# Side-chain changes in a minibinder against the probable acrEF/envCD operon repressor

The target was the probable acrEF/envCD operon repressor from Escherichia coli O157:H7.

Target sequence: MAKRTKAEALKTRQELIETAIAQFAQHGVSKTTLNDIADAANVTRGAIYWHFENKTQLFNEMWLQQPSLRELIQEHLTAGLEHDPFQQLREKLIVGLQYIAKIPRQQALLKILYHKCEFNDEMLAEGVIREKMGFNPQTLREVLQACQQQGCVANNLDLDVVMIIIDGAFSGIVQNWLMNMAGYDLYKQAPALVDNVLRMFMPDENITKLIHQTNELSVM

Starting binder sequence: GKTVEEKSKEDVDGLVAQLRDAYPTKEQQLQIVRNLFQEKKNNGNADEETSKFFERMLDKIRQ

Here is the predicted structure of the unmutated complex.
Amino acid sequence: MAKRTKAEALKTRQELIETAIAQFAQHGVSKTTLNDIADAANVTRGAIYWHFENKTQLFNEMWLQQPSLRELIQEHLTAGLEHDPFQQLREKLIVGLQYIAKIPRQQALLKILYHKCEFNDEMLAEGVIREKMGFNPQTLREVLQACQQQGCVANNLDLDVVMIIIDGAFSGIVQNWLMNMAGYDLYKQAPALVDNVLRMFMPDENITKLIHQTNELSVM
Amino acid sequence: GKTVEEKSKEDVDGLVAQLRDAYPTKEQQLQIVRNLFQEKKNNGNADEETSKFFERMLDKIRQ
């Protein structure tokens, strides 16, 4: 089938997007032109302009086509945790970090987001991209509320503050690791990283101990 | 080593093959290319090299 063979050799719109991801991750969005992407893909300017009007269109399509992190990790999550929201939260954060540690395309996209892009008004909003590449705020709030109801997260905490800290810790861990990926094994360290972050929100055993001691003295 | 002309021929050949696979008649293929070329002109994206590329697309389909 001659038409199929030629089509198989043809750079597709998707192959140009993949080339762009690599170029953006290496050189930065502002320093990469459509012509640079065409050169890297070994196609002409005409060919890349056949597919895209400008770099911003390519950039936006790159993110819009990307599945959310939740969608990408779903098949790696343990079944049967329906009644344990703390372990569900814990597992999602760990598997999220482990997915990023293993998947080069995800690493490239996050390098672009954190280190290689100056956002402007024509681009897809940074907040929309951050939400796609991380966890949905409403879903995170709901799981944290369930954790408070079960006593796994302290009842006196403001969940808006908890969400800010979790988001900051997750993105900070990823951002710093991407700057020096040989510095430590993110995959192996993910459980320890997540457990230390989540420990900040557990009930305070020392306060409980002090209250118990005070109550005993008061009875006497 | 490939020249700009050799790459252009390869790119045109590949895209025309894709159009022929997607659209059964030359007239449909030509209209797709004409419409897109006009869109590039309207948006200021039809410099000399890009215009030559679209003209080569039209010529190739007509063969």

All structures and effects on binding were computed, not measured, and reflect how a structure prediction model judged the interface.

## Step 1: p.Ala17Glu and p.Lys40Gln

Binder Ala17, in helix 1, had no consistent partner. Lys40, in helix 2, lay against target Tyr49, hydrogen-bonded to its backbone and formed a salt bridge with target Glu53. Predicted affinity was essentially unchanged, and the starting design remained the parent sequence. The variant could not be placed reliably on the target, so its contacts offered no explanation.

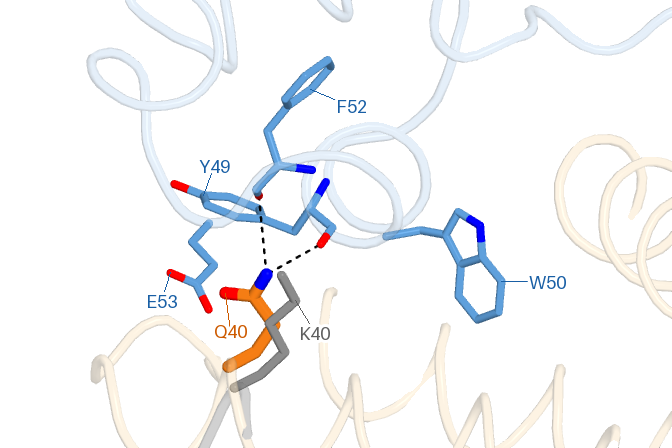
The p.Lys40Gln change, with the old side chain gray, the new one orange and target Tyr49, Trp50, Phe52 and Glu53 blue. Throughout, dashed lines are the polar contacts of just the one model drawn; a bond that most other predictions lack is treated as absent in the text.

## Step 2: p.Lys40Gln

Made alone, this change replaced the charge that paired with target Glu53 with a neutral amide. It was predicted neither to stabilize nor to destabilize the complex, and was not kept. The pose was again uncertain, but the result suggested that the salt bridge added little in this background.

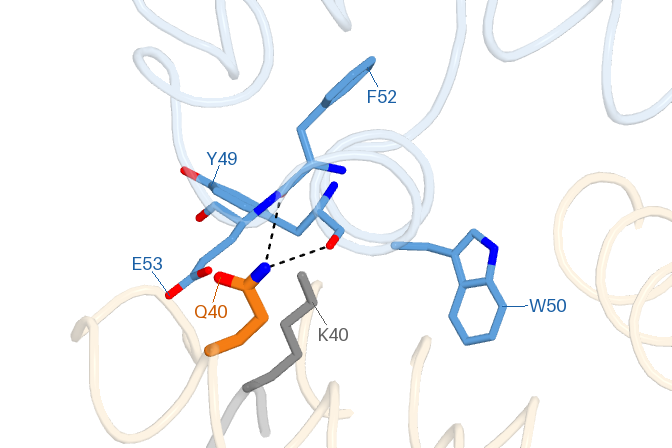
The p.Lys40Gln change beside target Tyr49, Trp50, Phe52 and Glu53.

## Step 3: p.Ser8Val

Ser8, in binder helix 1, only grazed target Thr44. With valine there, predicted affinity held level and the parent sequence stayed as it was. Val8 did pack against Thr44, but binder Asn45 lost contacts with target Tyr49 and the Glu53 backbone, so gains and losses may have cancelled.

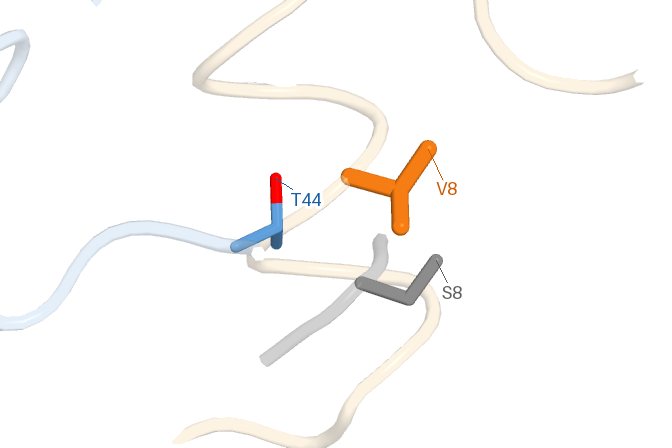
The p.Ser8Val change next to target Thr44.

## Step 4: p.Lys40Gln, p.Asn43Asp and p.Glu49Asp

In binder helix 2, Lys40 and Asn43 both engaged target Glu53, through a salt bridge and a hydrogen bond respectively. Binder Glu49, in helix 3, brushed target Thr44 and Arg45. The combination was predicted to destabilize the complex and was dropped. No reliable pose emerged. Removing a positive charge and adding a negative one near Glu53 could have caused repulsion, though no single change could be blamed.

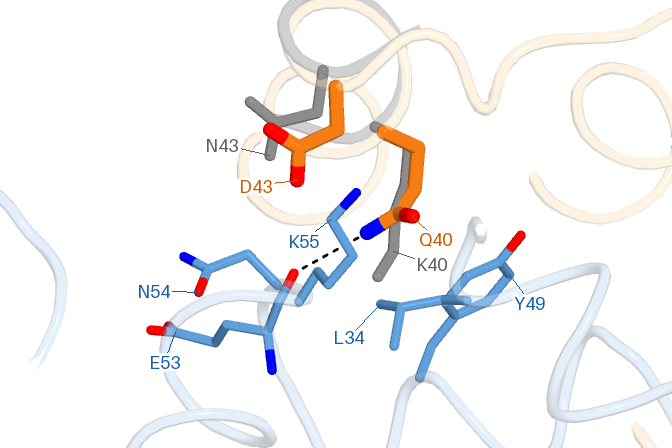
The p.Lys40Gln and p.Asn43Asp changes, with the old binder overlaid on the new pose, near target Tyr49, Glu53, Asn54 and Lys55.

## Step 5: p.Leu36Lys

Leu36, in binder helix 2, rested against target Trp50. Predicted affinity increased with lysine, and this variant became the parent sequence. Lys36 kept the packing and added a hydrogen bond to the Trp50 backbone. Lysine probably suited the site because its hydrocarbon stem could cover the ring while its amine reached a carbonyl.

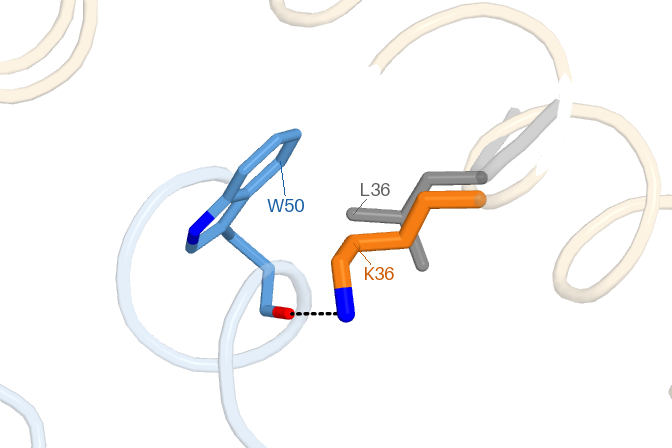
The p.Leu36Lys change against target Trp50.

## Step 6: p.Leu15Ile, p.Lys36Leu and p.Met57Val

Leu15, Lys36 and Met57, one from each binder helix, all packed against target Trp50, with Lys36 also bonding to its backbone. Predicted affinity decreased, so the parent sequence was retained. Ile15 contacted target Leu10 and Trp50, but Leu36 lacked the hydrogen bond and the shorter Val57 scarcely reached the ring. Undoing step 5 likely explained some of the loss, and thinner packing may have added to it.

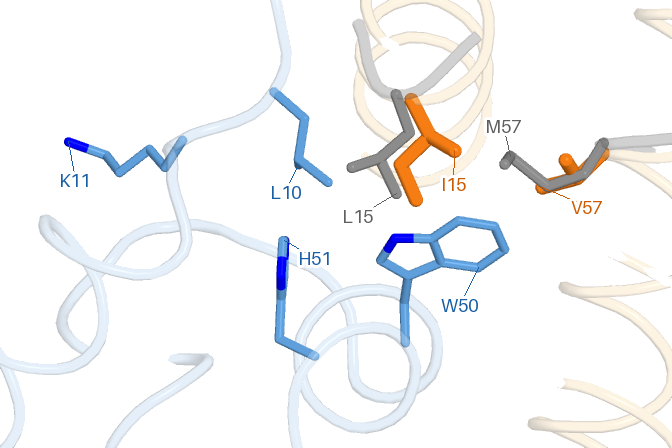
The p.Leu15Ile and p.Met57Val changes with target Leu10, Lys11, Trp50 and His51.

## Step 7: p.Val4Leu and p.Lys36Trp

Val4, in binder helix 1, made glancing contact with target Thr44, while Lys36 packed and hydrogen-bonded at target Trp50. The pair was predicted to destabilize the complex and was set aside. Leu4 stayed marginal. Trp36 lay against target Tyr49 and Trp50 and bonded to the Tyr49 backbone, while binder Lys40 lost its own bond there and its salt bridge. The bulky ring may have disturbed its neighbors, although it was not tested alone.

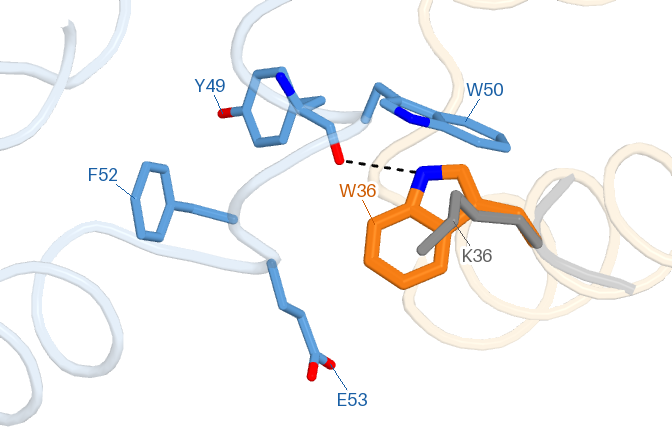
The p.Lys36Trp change, with the old binder overlaid on the new pose, among target Tyr49, Trp50, Phe52 and Glu53.

## Step 8: p.Gly14Val, p.Lys40Gln and p.Thr50Val

Binder Gly14, in helix 1, hardly met target Leu10, and Thr50, in helix 3, only skimmed target Arg45 and Tyr49. Binder Lys40 still linked target Tyr49 and Glu53. Predicted affinity increased sharply, and all three changes entered the parent sequence.

Val50 packed against Arg45 and Tyr49, plausibly because a methyl suited their nonpolar surfaces better than a hydroxyl. Gln40 bonded to the backbones of target Tyr49 and Phe52, Val14 grazed target Glu8, and binder Glu49 gained a salt bridge with Arg45. Since p.Lys40Gln alone had been neutral earlier, the gain probably needed other changes, but the credit could not be divided.

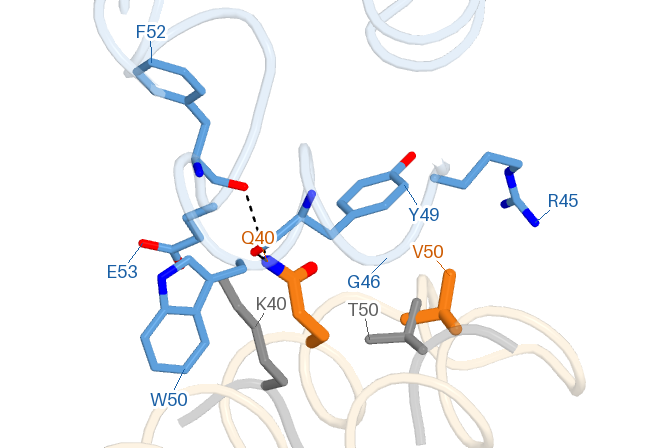
The p.Lys40Gln and p.Thr50Val changes with target Arg45, Tyr49, Phe52 and Glu53.

## Step 9: p.Lys7Leu

Lys7, in binder helix 1, leaned on target Asn42 and hydrogen-bonded to it. Leucine made no appreciable difference to predicted affinity and was not adopted. Leu7 had only faint contact with target Asn42 and Thr44, while binder Leu15 gained packing against target Ala47. The lost hydrogen bond was apparently dispensable or compensated.

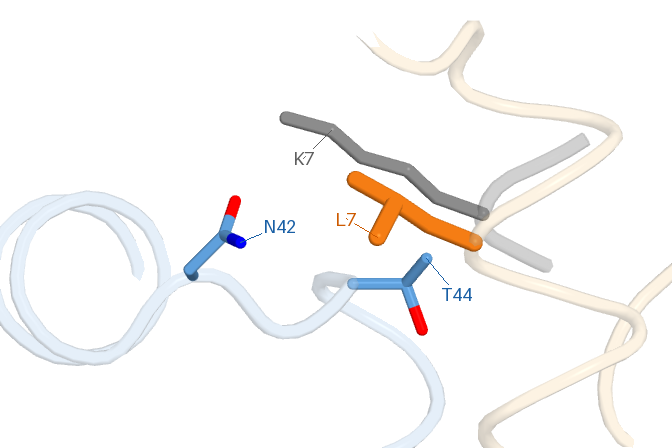
The p.Lys7Leu change near target Asn42 and Thr44.

## Step 10: p.Gln18Glu

Gln18, in binder helix 1, sat against target Ala9. The complex was predicted to be about as stable with glutamate, and the parent sequence stood. Glu18 kept the same contact, suggesting that shape mattered more than charge here.

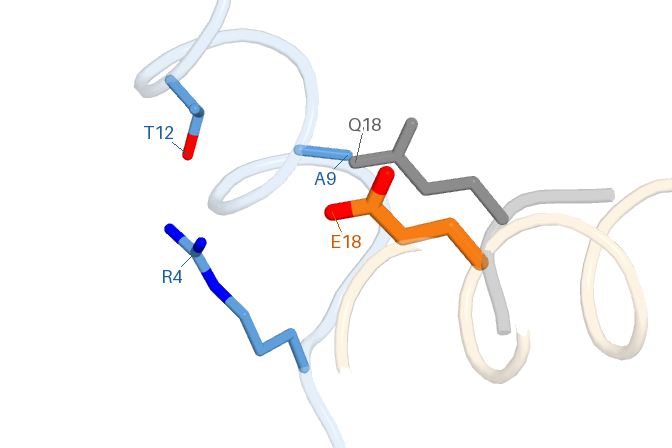
The p.Gln18Glu change with target Arg4, Ala9 and Thr12.

## Step 11: p.Met57Trp

Met57, in binder helix 3, was among the side chains surrounding target Trp50. The change was predicted to destabilize the complex severely and was rejected. Trp57 still touched Trp50, but binder Leu19 and Val33 lost their packing against it, and Lys36 lost its backbone hydrogen bond. The large, rigid indole probably crowded a pocket that flexible methionine had fitted.

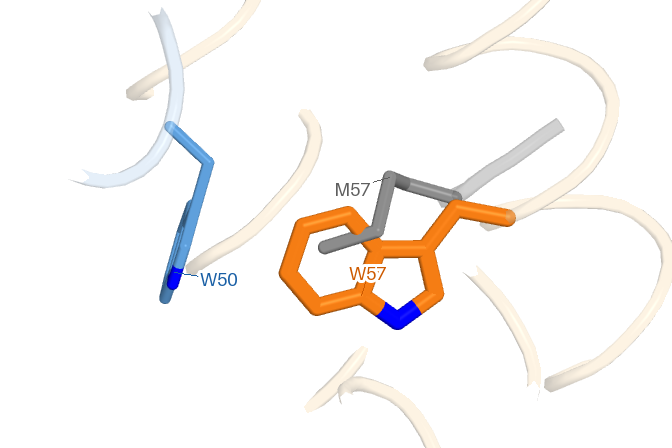
The p.Met57Trp change beside target Trp50.

## Step 12: p.Ile32Met, p.Val50Asp and p.Phe54Tyr

Binder Ile32, in helix 2, lay at the fringe of target Trp50. In helix 3, Val50 packed against target Arg45 and Tyr49, and Phe54 against Trp50. A large decrease in predicted affinity followed, and none of the changes was kept.

Met32 remained peripheral and Tyr54 still met Trp50. Asp50 formed a salt bridge with Arg45 but no longer packed against Tyr49, and binder Gln40 lost its backbone hydrogen bonds. Burying polar groups at position 50, position 54 or both may have cost more than the new charge pair returned.

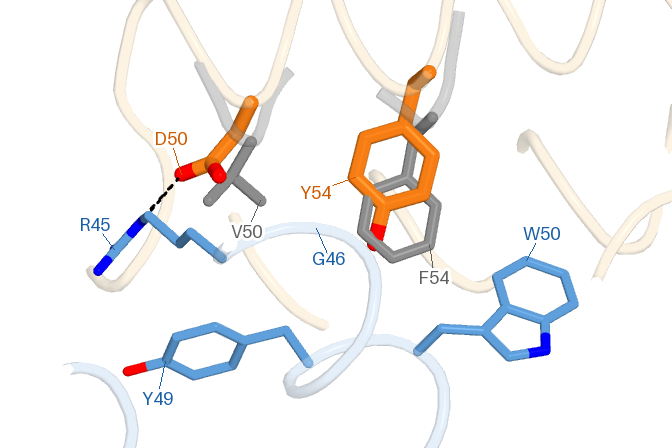
The p.Val50Asp and p.Phe54Tyr changes with target Arg45, Gly46, Tyr49 and Trp50.

## Step 13: p.Asp13Leu

Asp13, in binder helix 1, had no lasting contact with the target. Predicted affinity stayed about the same, and the parent sequence was kept. Leu13 found no regular partner either, which probably explained the tolerance for such different chemistry.

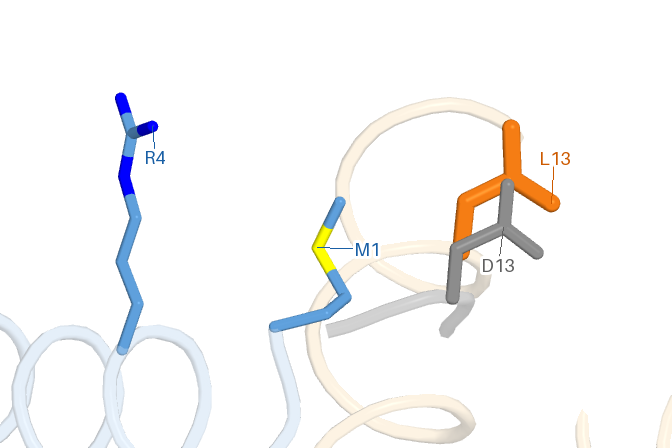
The p.Asp13Leu change with target Met1 and Arg4.

## Step 14: p.Val4Thr and p.Asp11Glu

In binder helix 1, Val4 just reached target Thr44, while Asp11 hydrogen-bonded to the Thr44 side chain and backbone and packed against target Ala47. Together the changes were predicted to stabilize the complex, and both were carried forward. Thr4 stayed marginal. Glu11 preserved the aspartate's contacts and added packing against Thr44, and binder Glu49 gained a bond to the backbone of target Arg45. Glutamate's extra methylene may have improved the fit, but neither change was tested separately.

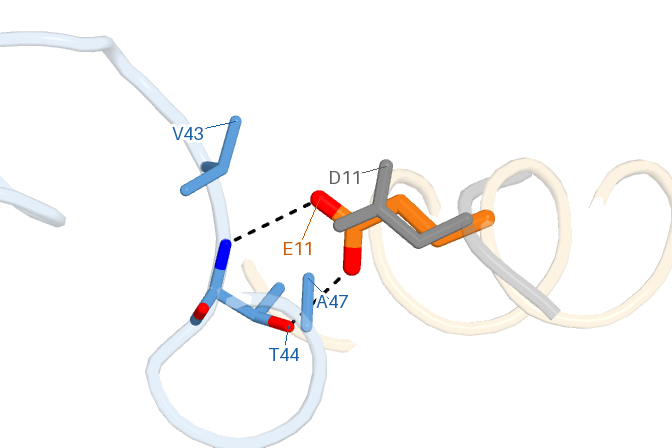
The p.Asp11Glu change against target Val43, Thr44 and Ala47.

## The best design and what the predictions favored

The step 14 variant ranked highest, with predicted affinity far above that of the starting design and a confidently modelled interface. It carried p.Val4Thr, p.Asp11Glu, p.Gly14Val, p.Leu36Lys, p.Lys40Gln and p.Thr50Val.

Final binder sequence: GKTTEEKSKEEVDVLVAQLRDAYPTKEQQLQIVRNKFQEQKNNGNADEEVSKFFERMLDKIRQ

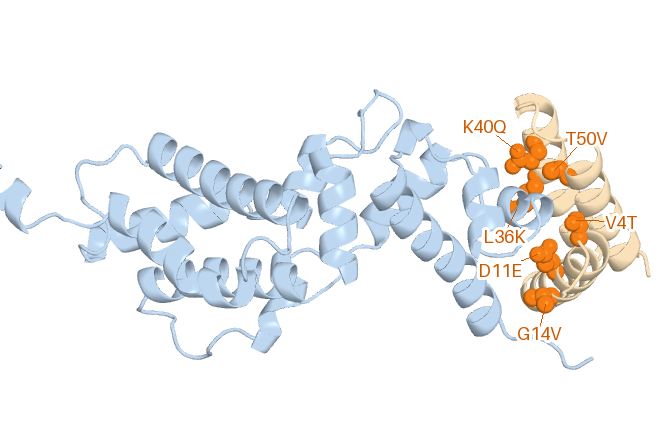
The whole final complex, with the target pale blue, the binder pale orange and side chains that differ from the start as orange spheres.

The predictions favored a nonpolar pocket around target Trp50, built from binder Leu15, Leu19, Val33, Phe54 and Met57. Beside it, binder Phe53 covered target Gly46 and Ala47, and a small hydrophobic residue at binder position 50 met target Arg45 and Tyr49.

Around this core, the favored designs used polar side chains long enough to reach the target's backbone: Glu11 to Thr44, Lys36 to Trp50, and Gln40 to Tyr49 and Phe52. Of these, only Lys36 showed a predicted benefit on its own. Acidic binder residues at positions 47 and 49 paired with target Arg45, while the single changes tried at binder positions 7, 8, 13 and 18 mattered little.

The clearest thing to avoid was tryptophan at binder position 57. On the less certain evidence of combined changes, the predictions also disfavored tryptophan at 36, a shorter side chain at 57, added polarity at 50 or 54, and more negative charge facing target Glu53.